# Nanobody substitutions against a RelE/ParE family toxin

The target is a type II toxin-antitoxin system RelE/ParE family toxin from Roseospira navarrensis.

Target sequence: MRGRGRSRRSPVAESALRWASPALKALKAMPNPVRETVSFALVQARMGLTHLKAKPMKGLGPGVFEVALTHKGDAYRLIYTTRVEGVVFVAHCFVKKSTSGIKTPKHIIDAAEQRLKNF

Starting nanobody, numbered sequentially along the chain: EVQLVESGGGLVQAGGSLRLSCAASGRTYSIYYVGWFRQAPGKERTFVARINWIIGTTYYADSVKGRFTISRDNAKNTVYLQMNSLKPEDTAIYYCAALQVNYSGGYTIYWGQGTQVTVSS

All structures and binding outcomes here are computed predictions, not laboratory measurements.

## Design 1: Y103P

Binder Y103, in CDR3, packs against target M47 and L49. The predicted effect of Y103P on binding is strongly detrimental, so the starting design remains the reference. No reliable pose emerges. Proline removes the aromatic ring and restricts the backbone, and either could disrupt the fit against these hydrophobic residues.

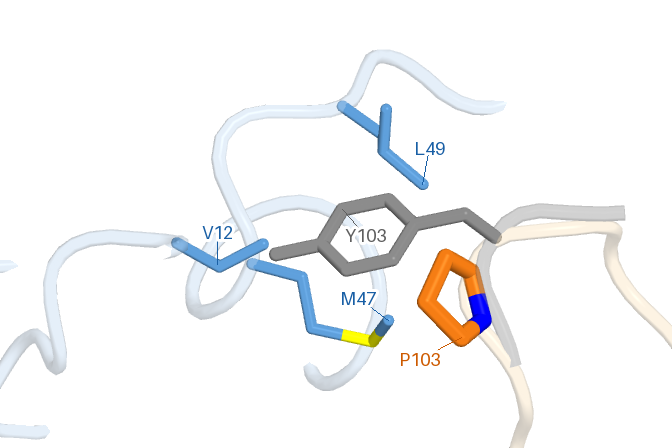
Y103P near target M47 and L49, with the old side chain gray, the new one orange and target residues blue. Each close-up shows one of several predicted models, with close polar atoms joined by dashes; the text counts only contacts that most of the models share.

## Design 2: Y29V + Y33K

In CDR1, binder Y29 rests on target M47, and Y33 hydrogen-bonds to target E36. The prediction places Y29V + Y33K level with the reference, and neither substitution is kept. V29 lies against target E14 and R46, while K33 forms a salt bridge with E36. Both positions seem to find substitute contacts, though a gain at one could mask a loss at the other.

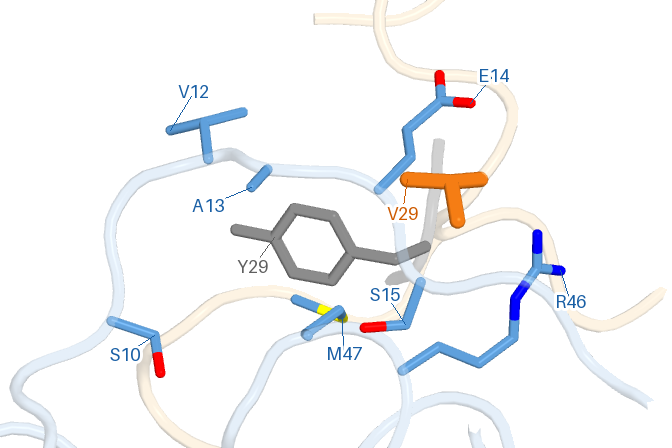
Y29V with target E14, R46 and M47.

## Design 3: I54H

Binder I54, in CDR2, contacts target L17, S39, L42 and V43. Carrying I54H, the binder is predicted to interact more weakly than the reference. The histidine cannot be placed with confidence, but its polar ring is probably a poor match for this largely aliphatic patch.

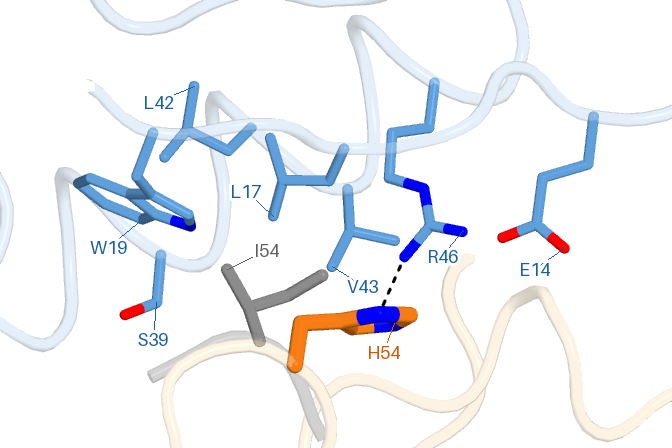
I54H with target L17, S39, L42 and V43.

## Design 4: Y29K + I54N

Binder Y29 touches target M47, and I54 occupies the patch around target L17 and L42. Swapping in Y29K + I54N is expected to leave a much weaker binder, and the resulting pose is uncertain. Asparagine may share histidine's difficulty among nonpolar neighbors, but its effect cannot be separated from that of the lysine.

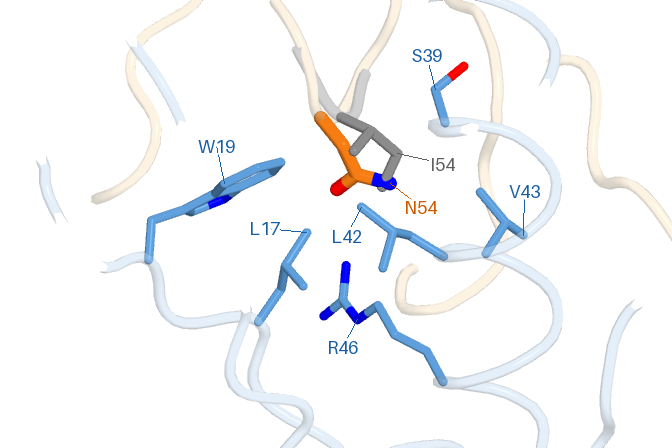
I54N, laid onto the earlier design's pose, with target L17, S39, L42 and V43.

## Design 5: N102W

Binder N102, in CDR3, only grazes target M47. Variant N102W gives a large loss of predicted affinity, with no dependable pose. The bulky indole may crowd the loop between binder V101 and Y103, which both contact M47, although there are no modelled contacts to confirm this.

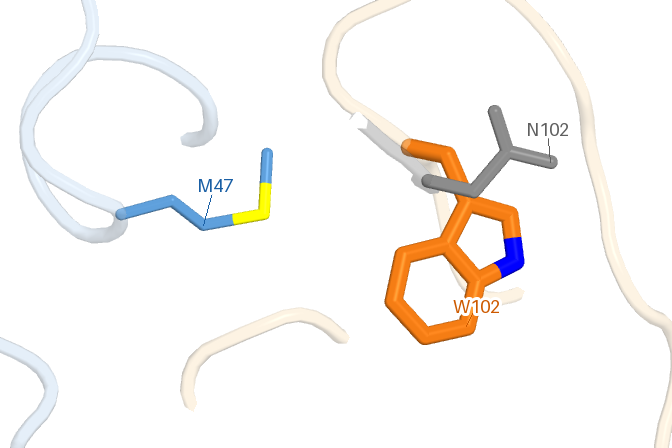
N102W near target M47.

## Design 6: Y32D

Binder Y32, in CDR1, hydrogen-bonds to the backbone and side chain of target E36 and packs against target S39 and F40. The computed effect of Y32D is severely detrimental, and the binding arrangement is left unresolved. Aspartate probably lacks the reach and ring surface to replace those contacts, and it would bring a negative charge near E36.

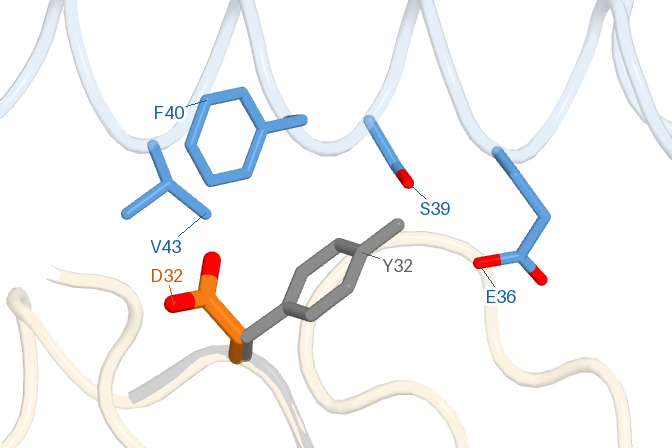
Y32D, laid onto the earlier design's pose, with target E36, S39 and F40.

## Design 7: I54L

Binder I54 sits against target L17, S39, L42 and V43. The prediction ranks I54L above the reference, and this design becomes the new reference. L54 keeps the first three contacts and gives up V43. Binder N52 and T57 gain hydrogen bonds to target E36, while Y32 loses its bond to the E36 side chain and I55 leaves target W19. Leucine stays hydrophobic but branches farther from the backbone, which may let CDR2 settle more favorably against the target helix.

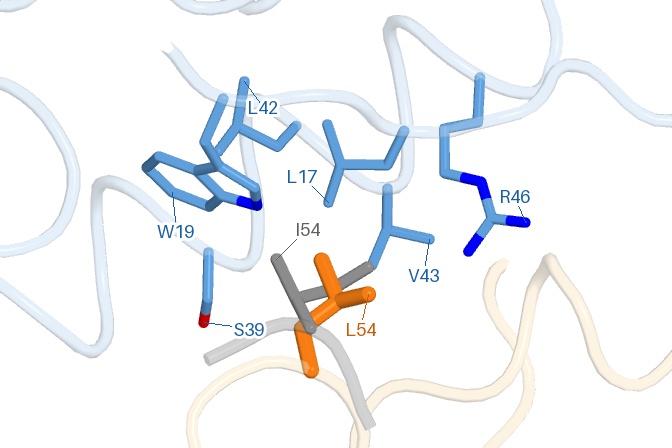
I54L with target L17, S39, L42 and V43.

## Design 8: R50K + Y103P

Binder R50, in CDR2, has no persistent target contact, while Y103 covers target M47 and L49. With R50K + Y103P, the modelled interaction is far weaker than that of the reference. K50 also stays clear of the target, and P103 keeps M47 but loses L49. Other contacts shift, with binder N52 leaving target E36 and Y59 gaining a hydrogen bond to target N32. Since Y103P alone gave a large loss in design 1, proline is the likelier cause.

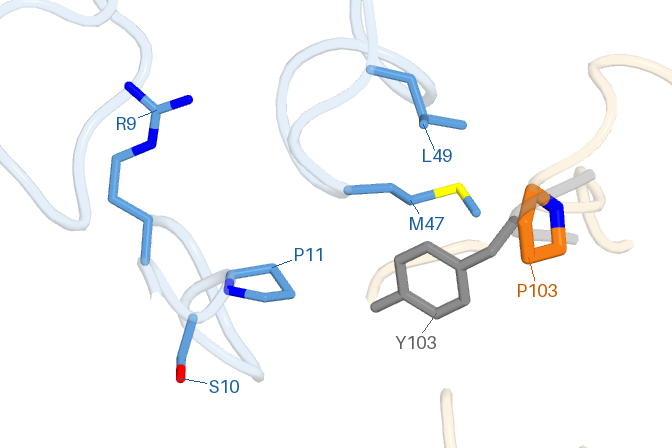
Y103P with target M47 and L49.

## Design 9: Y29D

Binder Y29 now lies against target E14 and M47. Introducing Y29D is predicted to weaken binding. D29 forms a salt bridge with target R46 but sits close to the like-charged E14 and no longer touches M47. Binder L54 also loses target L42. Repulsion and reduced nonpolar packing plausibly outweigh the new ion pair.

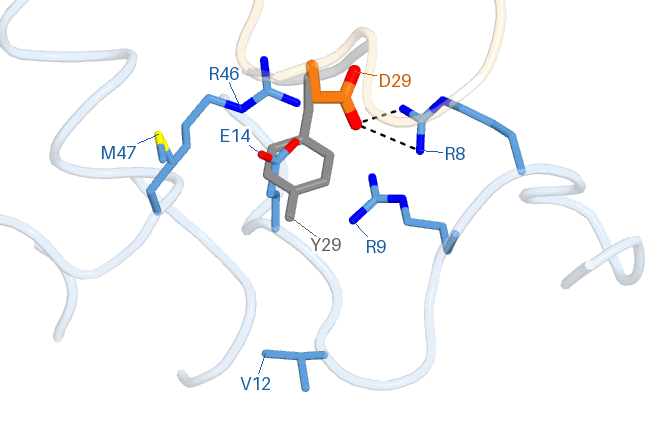
Y29D with target E14, R46 and M47.

## Design 10: Y32R

Binder Y32 hydrogen-bonds to the backbone of target E36 and leans on target S39 and F40. Variant Y32R shows a steep drop in predicted affinity and yields no trustworthy pose. With both charges now giving large losses here, the likely need is for tyrosine's neutral ring against the helix, whatever attraction arginine might have for E36.

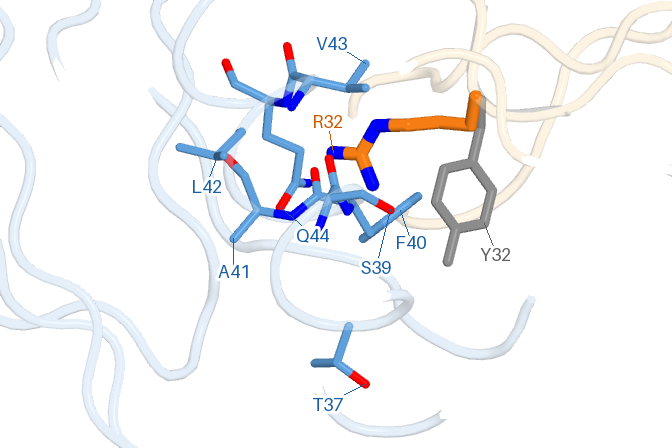
Y32R, laid onto the earlier design's pose, with target S39, F40 and V43.

## Design 11: G106F

Binder G106, in CDR3, makes no lasting contact with the target. The predicted effect of G106F is detrimental. F106 finds no stable partner either, so the contacts do not explain the loss. The loop may depend on glycine's backbone freedom.

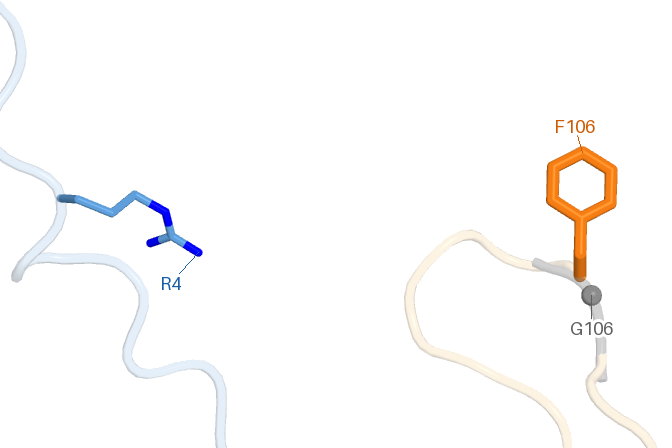
G106F with target R4.

## Design 12: S30T

Binder S30, in CDR1, touches target M47. The prediction puts S30T ahead of the reference, and it is carried forward alongside I54L. T30 keeps the M47 contact. Binder Y29 gains a hydrogen bond to the backbone of target V12 and packs against target R46, while Y32 gains packing on target E36 and N52 loses its E36 contacts. The added methyl group may fit the methionine better and steady CDR1.

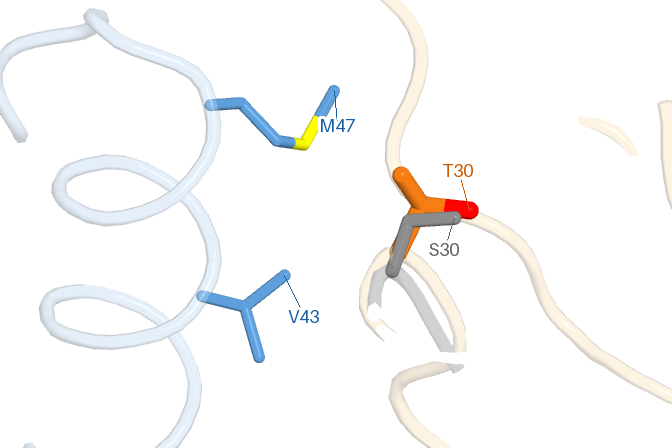
S30T with target V43 and M47.

## Design 13: Y29F

Binder Y29 hydrogen-bonds to the backbone of target V12 and contacts target E14, R46 and M47. Carrying Y29F, the binder forms a predicted interaction that roughly matches the reference, so tyrosine stays. F29 loses the hydrogen bond but retains all three packing partners, and binder T57 adds packing on target E36. Here the ring seems to matter more than its hydroxyl.

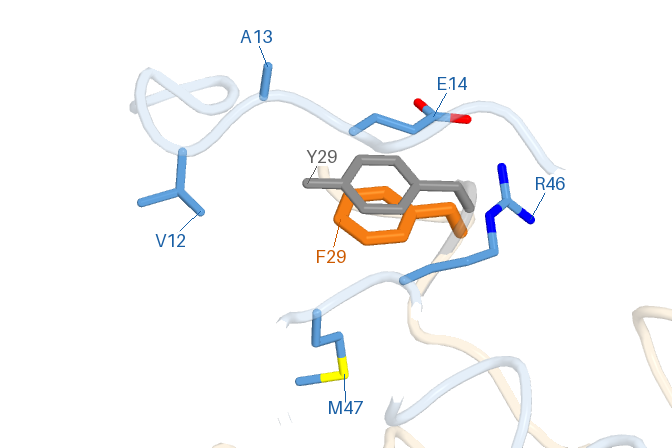
Y29F with target V12, E14, R46 and M47.

## Design 14: V101I + S104N

In CDR3, binder V101 packs against target F40, V43 and M47, while S104 has no regular target contact. Swapping in V101I + S104N is expected to leave a weaker binder. I101 touches the same three residues, N104 remains unengaged, and binder Y29 adds contacts with target V12 and A13. These contacts offer no clear explanation. Isoleucine may be slightly too large, but neither substitution is tested alone.

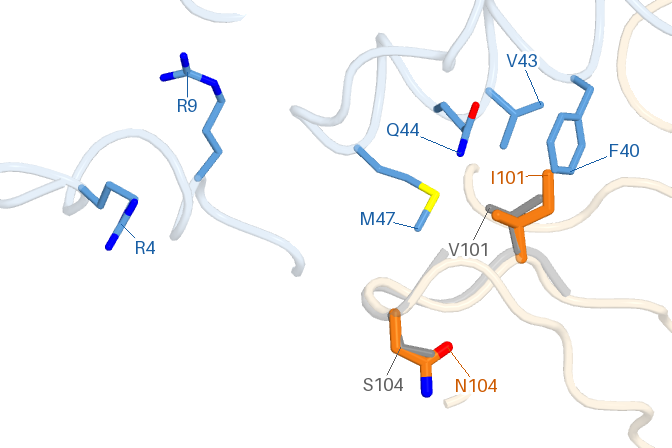
V101I + S104N with target F40, V43 and M47.

## Design 15: Y29I + N102D

Binder Y29 contacts target V12, E14, R46 and M47, while N102 just brushes target M47 and L49. Variant Y29I + N102D brings a large loss of predicted affinity, and its pose is unreliable. The tolerance of valine at 29 in design 2 casts some suspicion on the new charge at 102, but the backgrounds differ and either substitution could be responsible.

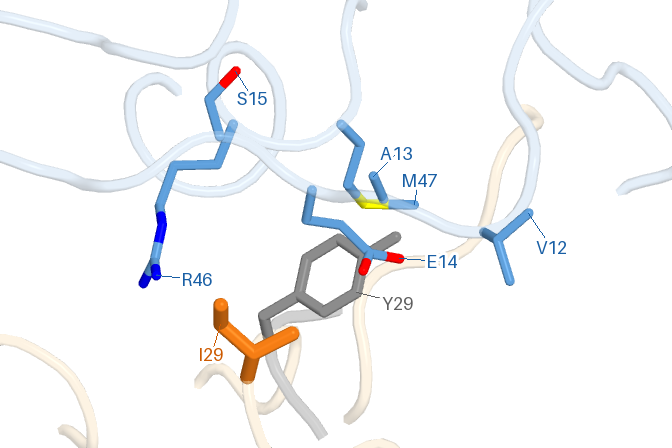
Y29I with target V12, E14, R46 and M47.

## Design 16: V101P + S104R

Binder V101 meets target F40, V43 and M47, and S104 has no consistent partner on the target. The computed effect of V101P + S104R is favorable, and both substitutions enter the reference. P101 preserves all three contacts, R104 makes no steady ones, and binder Q100 now reaches M47. Binder Y29 moves its hydrogen bond from the backbone of target V12 to that of A13, gaining target S15 and leaving M47, while L54 loses target L42. Proline may hold CDR3 in a suitable shape, but the credit belongs to the pair.

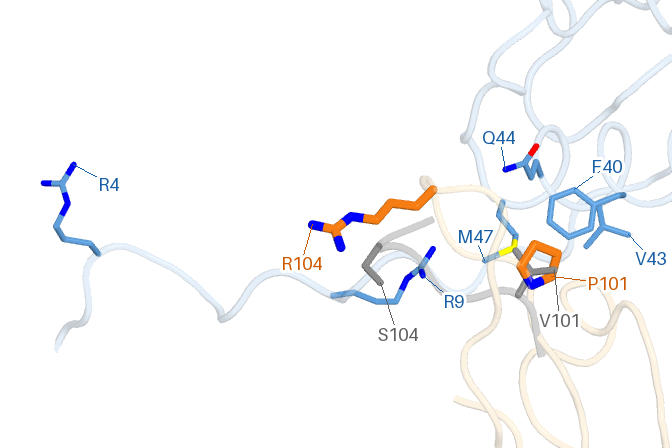
V101P + S104R with target F40, V43 and M47.

## Design 17: N52I + Y107F

Binder N52, in CDR2, hydrogen-bonds to target S39, and Y107, in CDR3, packs against target F40. The prediction places N52I + Y107F below the reference. F107 keeps F40, but I52 cannot form the hydrogen bond and makes only glancing contact with target E36 and S39. Binder Y33 loses its hydrogen bond to E36 as Y59 gains one. Disturbing this polar network is a plausible cause, though Y107F may contribute.

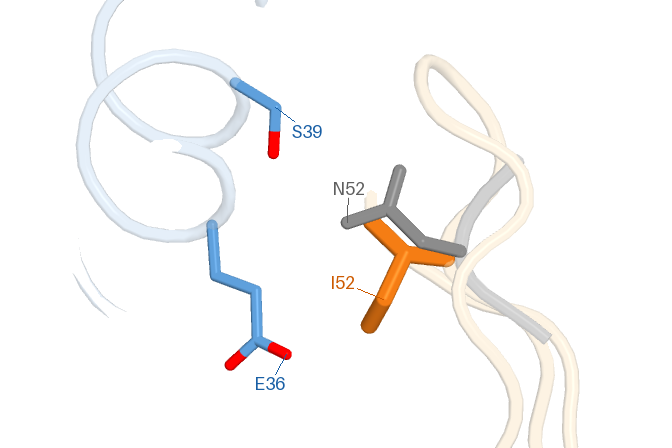
N52I with target E36 and S39.

## Design 18: Y29S

Binder Y29 hydrogen-bonds to the backbone of target A13 and rests against target E14, S15 and R46. With Y29S, the modelled interaction is weaker than that of the reference. S29 makes a hydrogen bond to E14 but loses the packing, and binder Y32 also loses its packing on target E36. As with aspartate, a short polar side chain seems unable to replace the lost nonpolar surface.

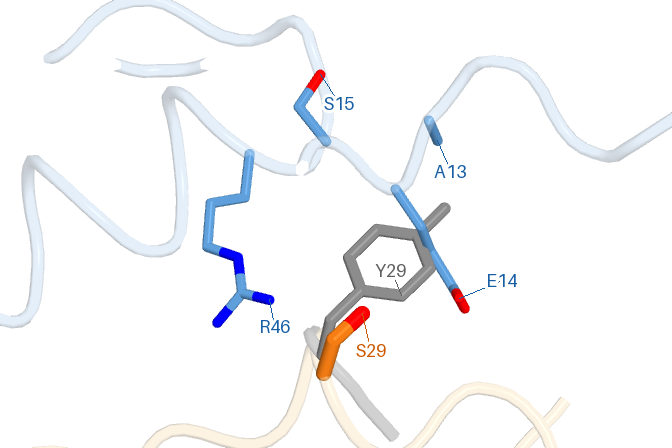
Y29S with target A13, E14, S15 and R46.

## The final design and what the target favors

The best design overall is design 16, carrying S30T + I54L + V101P + S104R. Its predicted binding is far better than that of the start, and its interface is modelled with confidence.

Final sequence: EVQLVESGGGLVQAGGSLRLSCAASGRTYTIYYVGWFRQAPGKERTFVARINWLIGTTYYADSVKGRFTISRDNAKNTVYLQMNSLKPEDTAIYYCAALQPNYRGGYTIYWGQGTQVTVSS

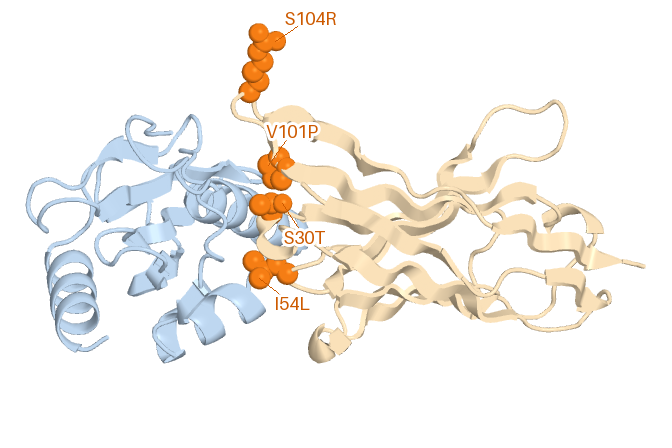
The final complex, with the target pale blue, the binder pale orange and the side chains that differ from the start as orange spheres.

The predictions favor a binder that covers the target helix from N32 to M47 with both nonpolar packing and hydrogen bonds. Target F40, V43 and M47 form a hydrophobic face, met by binder T30, Y32, Q100, P101 and Y107, with Y103 extending to target L49. Threonine is preferred to serine at 30, and compact proline suits 101, at least together with R104. Binder position 54 favors an aliphatic side chain, leucine over isoleucine, against target L17 and S39.

Target E36 and S39 call for hydrogen-bonding partners, supplied by binder Y32, Y33, N52 and T57, and binder N102 adds a backbone hydrogen bond to target Q44. At binder position 29, beside target E14 and R46, an aromatic ring is the best-supported choice, although valine is tolerated alongside Y33K.

The predictions argue against either charge at binder position 32, polar residues at 54, short polar residues at 29, proline at 103, and bulky aromatics at 102 or 106. With less certainty, they also discourage replacing the hydrogen-bonding N52 with a hydrophobic side chain.